A leucine at the end of a short helix lay at the heart of the binding site on the target, a non-specific serine/threonine protein kinase from Tsukamurella. The starting design was a 91-residue helical minibinder.

Target sequence: MNAAVTTAAALLAVRGTLSAELVVDIVGAIADQLDSWATEGLVYGTVQSSEIDVLLDGDVLVAAALTGFPSPPEVLRPTVLMANARYIAPELLRGNPFSPSVDQYSLACTAFELMTGTEPFAAGTVAETMARAGRGVVPAADLPGDLGVVLATALAPDPHDRYESAGEFAAALRRAVWDHHAPG

Starting binder: MKFKKINFFEILLSSESFGIKETIMLLYLMQAIFEAMEREEENGGEPDPSSLLKSLEKNIDVLEEEYPEFEDDEDYKEGVKLLKEAFGLEE

A model of the two together, with the target as the first chain:
């Protein structure tokens, strides 16, 4: 076995994009981790490719995990999160407290980046990037089939429009990849 | 021109007046100032307070259009005032 540990970010930098199958496997593993914490009321807060360790055997995912620890929402500090986080959910700018749905949002941003090589709302300035995120306009033109619909759902500006859990997002994403590659 | 950005960051870290949304927005505006300063430096100049203020006001307009929750947010407005003072940005 020639398995090696790297980050999803380092893997993306080498490959440009990751296959949809690999991304779905990574997202599934991370969603399981996030849902386990969410049952205890805990939020990770900084889901992004540089915080995901992956163990590969060739192109097959052996394991994936977030490298950090979750926190109760009341101790999460936006000043600390903003120093490290790339994918801040727009409801936080609208007065909503931290909730597990922010982790689903950040996981969906990460999935988009791993599949496409780009951030879903990237613009020339941070102000325009966050304005795009608030509108929820996902550039889905290059995503086949239902992949764009699933990602746009998990990236919805209103957390009530997202999936019930990160696990439900991951399951929807896996179904979309399966339907794209399966006959019919 | 003398920028007092560390004093503003310390105010955000210690302030009980700023909730989650105000803190995130004010940090985005601070980042937007740094983006504008970097852009001016790449163009061979030193950052100009008048130009930085114009850039900041444009970024404020962009974000407030999408996040109208800040229009009547007095704590946020005070935060913006403190941010401008910390970076020496005046009309």
């Amino acid at each position: 076995m020639n398995a090696a540990v790297t980050t999803a970010a380092a893997l993306l930098a080498v490959r440009g994009t990751l296959s949809a199958e690999l991304v779905v496997d990574i997202v599934g593993a991370i969603a399981d981790q996030l849902d386990s914490w969410a049952t205890e009321g805990l939020v990770y807060g900084t889901v992004q490719s540089s915080e995901i360790d992956v163990l590969l055997d060739g192109d097959v995912l052996v394991a994936a995990a977030l490298t950090g620890f979750p926190s109760p929402p009341e101790v999460l500090r936006p000043t600390v999160l903003m120093a490290n986080a790339r994918y801040i959910a727009p409801e936080l700018l609208r007065g909503n407290p931290f909730s597990p749905s922010v982790d689903q949002y950040s996981l969906a941003c990460t999935a988009f980046e791993l599949m496409t090589g780009t951030e879903p709302f990237a613009a020339g300035t941070v102000a325009e990037t966050m304005a795009r995120a608030g509108r929820g306009v996902v550039p889905a033109a290059d995503l086949p089939g239902d992949l764009g619909v699933v990602l746009a759902t998990a990236l919805a500006p209103d957390p009530h429009d997202r999936y019930e859990s990160a696990g439900e997002f991951a399951a929807a994403l896996r179904r979309a990849v399966w339907d794209h590659h399966a006959p019919g | 021109m003398k920028f007092k950005k560390i004093n503003f960051f310390e105010i955000l870290l210690s302030s009980e007046s700023f909730g989650i949304k105000e803190t995130i927005m004010l940090l985005y505006l601070m980042q937007a100032i740094f983006e504008a300063m970097e852009r001016e430096e790449e163009n061979g100049g030193e950052p100009d307070p008048s130009s930085l203020l114009k850039s900041l006001e444009k970024n404020i307009d962009v974000l407030e259009e999408e996040y109208p929750e800040f229009e009547d947010d007095e704590d946020y407005k005070e935060g913006v005032k403190l941010l401008k003072e910390a970076f020496g940005l005046e009309e």

That leucine, target L93, was surrounded by binder K21, I24, Y28, Y67 and F70. Binder helix 2 crossed a largely hydrophobic surface including target P78, M82 and V126, while helix 3 reached target A127 and R135. All structures and binding effects here were computed, and none was tested experimentally. Each candidate was made by editing the current lead, initially the starting binder.

## Candidate 1

The edits were Q to W at position 31, E to Y at 35, E to D at 69 and F to V at 70. Q31 and E35 had contacted target V126, E69 target R94, and F70 target L93. Predicted binding was far weaker. No reliable complex emerged, leaving the cause unresolved, though two large rings may have crowded V126.

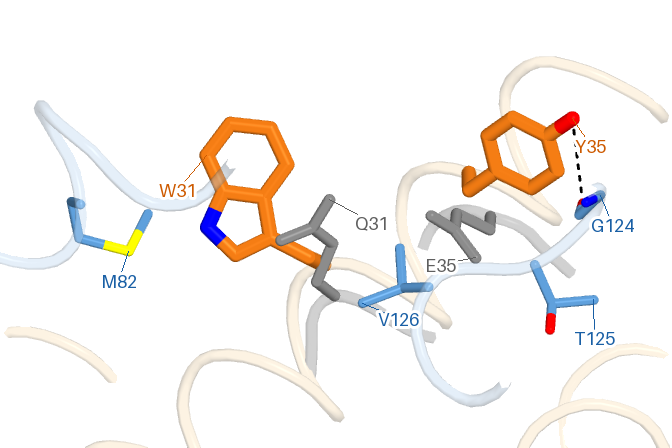
Q to W at 31 and E to Y at 35 near target M82 and V126, with old side chains gray, new ones orange and target residues blue. Throughout, dashed lines are the polar contacts of just the one model drawn; only those that persist from model to model count as bonds in the text.

## Candidate 2

This candidate combined F to Y at position 9, Y to I at 28, Y to F at 67 and E to H at 69. F9 had lacked a steady partner, both tyrosines had touched target L93 and M130, and E69 had met target R94. Y67 also hydrogen-bonded to the target backbone at M130 and G134.

It outperformed the start in silico and became the current lead. F67 lost those hydrogen bonds but stayed against target P90, L93 and R94, while H69 gained a hydrogen bond to the L93 backbone. I28 reached target I88, and Y9 grazed target T79. A better fit around L93 plausibly helped, although no edit was isolated.

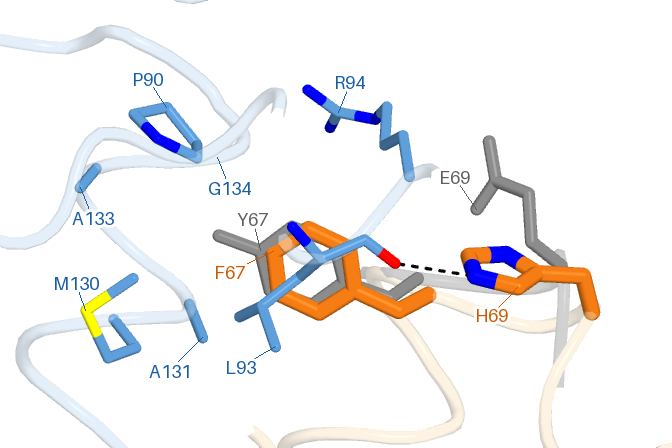
Y to F at 67 and E to H at 69 beside target P90, L93, R94 and M130.

## Candidate 3

Next came K to R at position 21, L to E at 27, K to W at 58 and E to K at 66. K21 had touched target L93 and G95, L27 target T79 and M82, and K58 nothing consistently. E66 had formed salt bridges with target R94 and R135. Predicted affinity was far lower, with no dependable binding mode. A lysine facing arginines and a carboxylate against methionine were both possible causes.

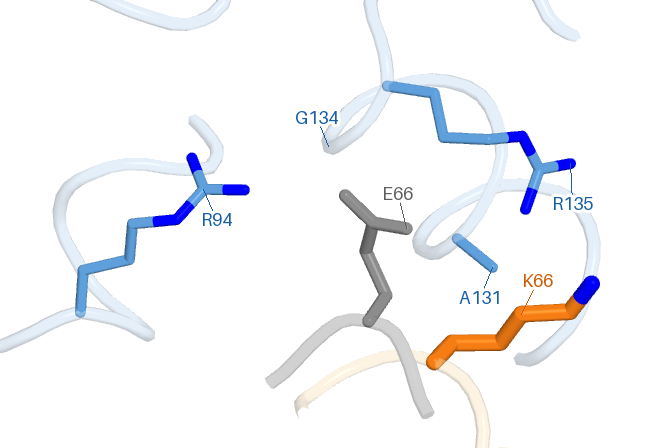
E to K at 66, overlaid on the lead's pose, near target R94 and R135.

## Candidate 4

The edits were I to E at position 24, E to A at 35, L to R at 63 and F to V at 67. I24 had nestled among target P78, L81, I88, L92 and L93. E35 had met target T125 and V126, L63 target A127, and F67 target P90, L93 and R94. The candidate was predicted to bind much worse and could not be placed reliably. Burying charge at 24 was one likely cost.

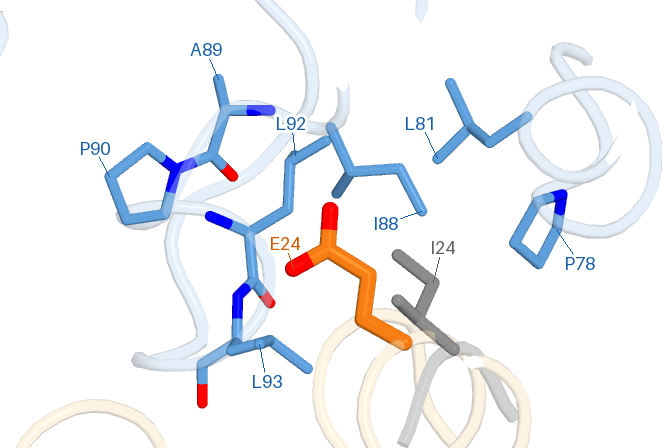
I to E at 24, overlaid on the lead's pose, among target P78, L81, I88 and L93.

## Candidate 5

L to E at position 13 accompanied L to Y at 27 and F to Y at both 67 and 70. Both leucines had touched target T79, and both phenylalanines target L93. These edits were expected to reduce affinity sharply. Y27 and Y70 hydrogen-bonded to the target backbone, but E13 and Y27 left T79, and Y67 lacked the contact with target P90. The new bonds apparently could not offset the lost packing.

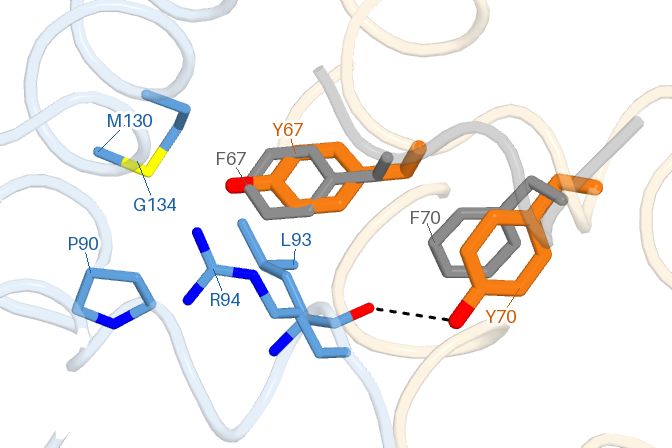
F to Y at 67 and 70 near target P90, L93 and R94.

## Candidate 6

This candidate carried K to F at position 5, A to V at 32, F to E at 34 and E to T at 66. K5 and F34 had no regular target partners, A32 had brushed target V126, and E66 had paired with target R94 and R135.

Predicted binding was stronger, making this the current lead. T66 traded the salt bridges for a hydrogen bond to R135 while remaining against target A131 and G134. V32 lightly touched target V126 and A127, and F5 and E34 stayed outside the interface. Binder N59 gained a hydrogen bond to target T125, and binder L63 reached target M130. Helix 3 may have seated better, though the credit belonged to the edits jointly.

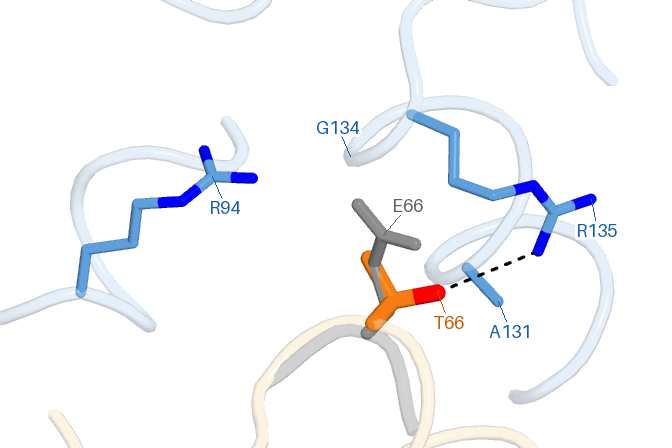
E to T at 66 beside target R94, A131, G134 and R135.

## Candidate 7

The edits were I to R at position 24, L to D at 27, Q to M at 31 and F to A at 70. I24 had filled the hydrophobic pocket, L27 and Q31 had shared target M82, and F70 had touched target L93. The candidate underperformed badly in silico. Its placement was uncertain, perhaps because two new charges faced a nonpolar surface.

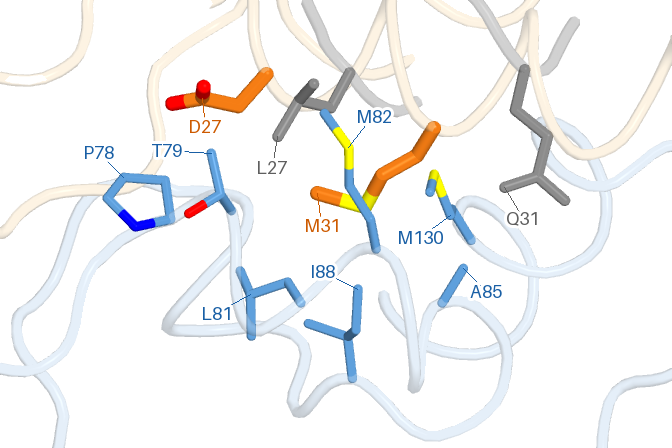
Q to M at 31 and L to D at 27 near target T79, M82 and A85.

## Candidate 8

Here L to E at position 13 joined K to F at 21, Q to E at 31 and F to Y at 70. L13 had contacted target T79, K21 and F70 target L93, and Q31 target M82 and V126. Predicted affinity was much lower. E31 and Y70 hydrogen-bonded to the target backbone, but E13 disengaged and the binder shifted. Binder I24 lost target P78 and L81, suggesting a poorer fit in the pocket.

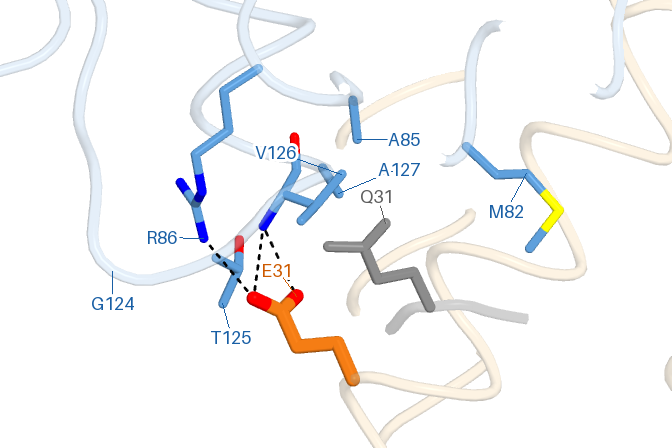
Q to E at 31 near target M82, T125 and V126.

## Candidate 9

The edits were Y to W at position 9, L to M at 13, L to F at 27 and F to I at 67. The first three residues had touched target T79, and F67 target P90, L93, R94 and M130. The candidate was predicted to bind worse. W9, M13 and F27 all met target L81 instead of T79, and I67 kept only L93. New backbone hydrogen bonds to target R77 seemingly did not compensate for this rearrangement, which also took helix 2 off target P78.

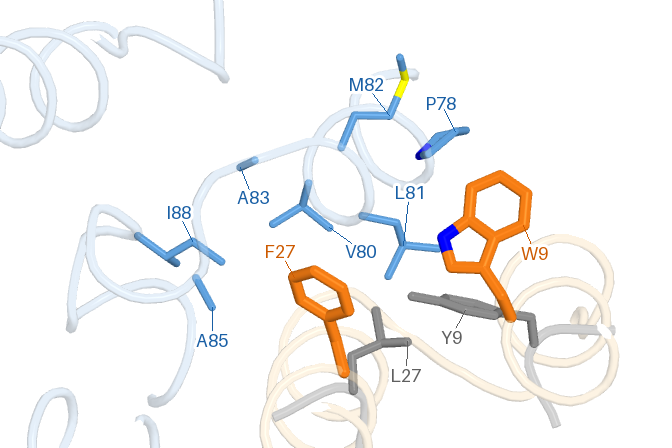
L to F at 27 and Y to W at 9 near target L81, A85 and I88.

## Candidate 10

I to L at position 24 came with Q to A at 31, T to V at 66 and H to Y at 69. I24 had occupied the pocket, and Q31 had touched target M82 and V126. T66 had hydrogen-bonded to target R135, and H69 to the target L93 backbone. Predicted binding was far weaker, without a trustworthy complex. Valine lacked threonine's hydrogen-bonding hydroxyl, one of several possible explanations.

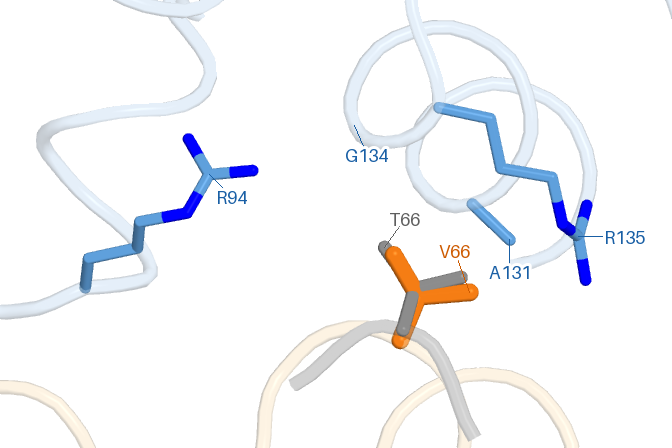
T to V at 66 beside target A131, G134 and R135.

## Candidate 11

The edits were K to G at position 21, L to S at 27, L to M at 63 and F to Y at 70. K21 and F70 had flanked target L93, L27 had touched target T79 and M82, and L63 target A127 and M130. Predicted affinity was essentially unchanged, and the current lead stayed. G21 made only glancing contact and S27 kept M82, while M63 reached L93 and Y70 hydrogen-bonded to its backbone. Gains and losses may have cancelled.

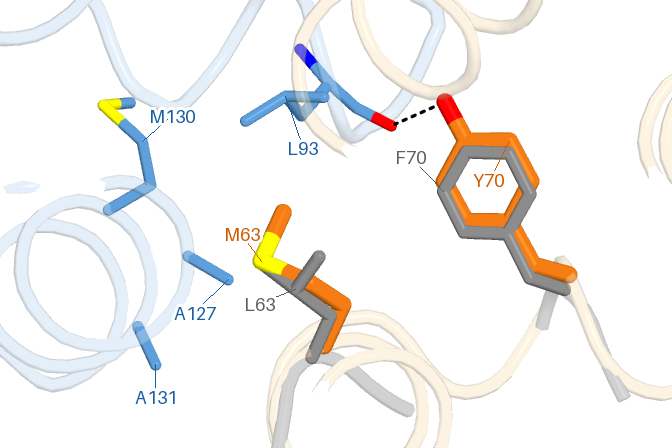
L to M at 63 and F to Y at 70 near target L93, A127 and M130.

## Candidate 12

This candidate combined L to I at position 27, I to S at 28, R to L at 39 and V to S at 62. L27 had met target T79 and M82, I28 target L93, and V62 target E128, while R39 had skimmed target G124 and T125. It greatly underperformed in silico. I27 kept its partners and S62 hydrogen-bonded to E128, but S28 left L93, and binder I24 lost target P78, L81 and L92. Helix 2 had probably slipped.

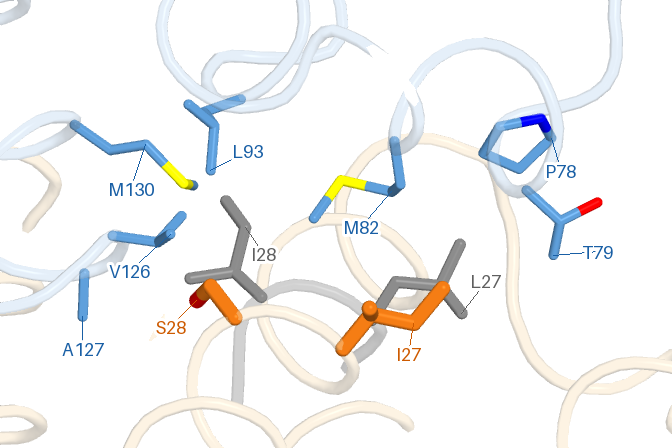
I to S at 28 and L to I at 27 near target T79, M82, L93 and M130.

## Candidate 13

The edits were M to V at position 25, E to Y at 35, N to V at 59 and H to E at 69. M25 had touched target L93, and E35 had formed a salt bridge with target R86. E35, N59 and H69 had hydrogen-bonded to target V126, T125 and L93, respectively. The set was expected to reduce affinity greatly. No convincing complex formed, possibly because several polar anchors were replaced together.

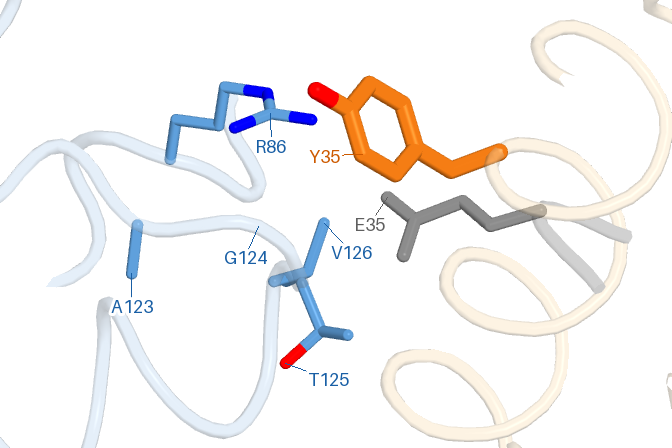
E to Y at 35 near target R86, T125 and V126.

## Candidate 14

I to V at position 20 joined K to L at 21, I to D at 24 and R to K at 39. I20 had touched target P78 and F98, K21 target L93 and G95, and I24 the pocket, while R39 had grazed target G124 and T125. Predicted binding was much weaker. V20 and L21 disengaged, D24 formed a salt bridge with target R77, and K39 hydrogen-bonded to the G124 backbone. Leaving the pocket largely unfilled likely outweighed these polar gains.

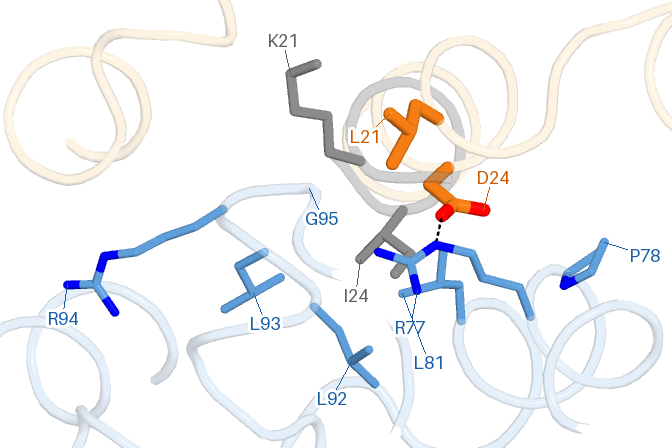
I to D at 24 and K to L at 21 near target R77, L81 and L93.

## Candidate 15

The edits were T to I at position 23, Q to M at 31, E to L at 40 and N to E at 43. T23 had touched target P78, Q31 target M82 and V126, and the others nothing steadily. Predicted affinity was far lower. I23 kept P78, and M31 exchanged V126 for target A85. Binder I24 lost P78, and binder T66 lost packing against target R135. These modest changes did not readily explain so large a drop.

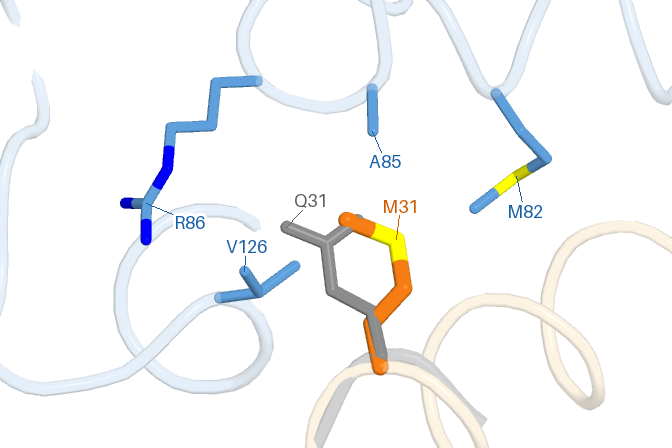
Q to M at 31 near target M82, A85 and V126.

## Candidate 16

T to S at position 23 accompanied V to A at 32, R to K at 39 and F to L at 67. T23 had contacted target P78, V32 and R39 had brushed the target between G124 and A127, and F67 had covered target P90, L93, R94 and M130. The candidate was predicted to bind far worse, with no settled placement. Several conservative trims may together have removed too much packing surface.

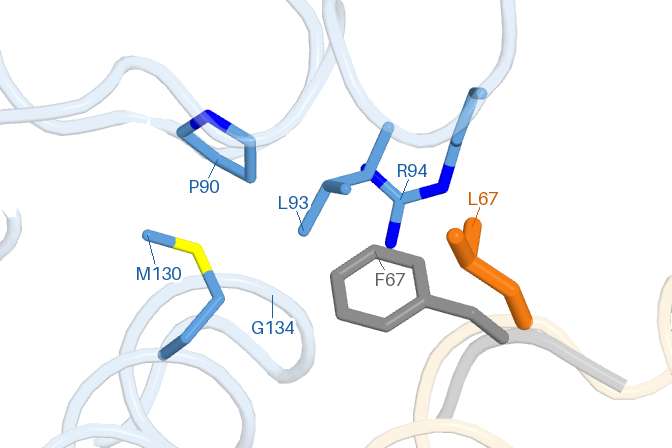
F to L at 67, overlaid on the lead's pose, near target P90, L93, R94 and M130.

## The final lead

Candidate 6, which also carried the edits of candidate 2, was the best overall. It was predicted to bind better than the start, with a confidently modeled interface.

Final binder: MKFKFINFYEILLSSESFGIKETIMLLILMQVIEEAMEREEENGGEPDPSSLLKSLEKNIDVLEETFPHFEDDEDYKEGVKLLKEAFGLEE

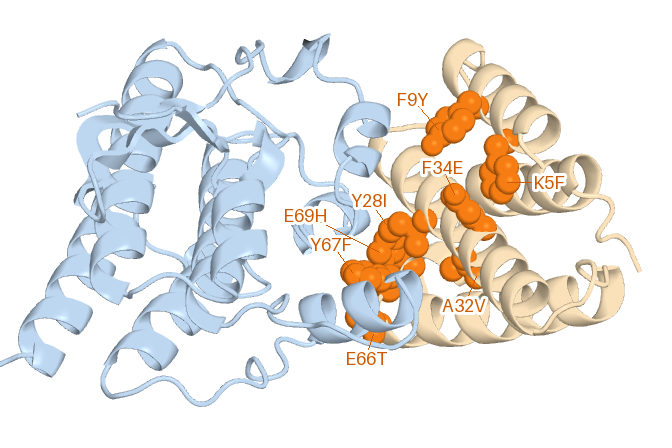
The final complex, with the target pale blue, the binder pale orange and side chains that differ from the start as orange spheres.

## What the target wanted

The predictions favored a hydrophobic center around target L93. Binder I24 filled the adjoining pocket, supported by I20, M25, I28 and F70, while F67 covered target P90 and M130. Every candidate that replaced I24 or put an aliphatic residue at 67 underperformed, although other edits always came along.

Around that center, the favored design used polar side chains: binder E35 for target R86 and the V126 backbone, N59 for target T125, T66 for target R135 and H69 for the target L93 backbone. Binder Q31 spanned target M82 and V126, and no candidate replacing it kept pace. Positions 21, 27, 63 and 70 tolerated one joint set of changes.

The predictions argued against charge at binder positions 24 and 27, glutamate at 13, tyrosine at 35 and lysine at 66, each an inference from grouped edits. They favored new hydrogen bonds only where the hydrophobic center stayed seated.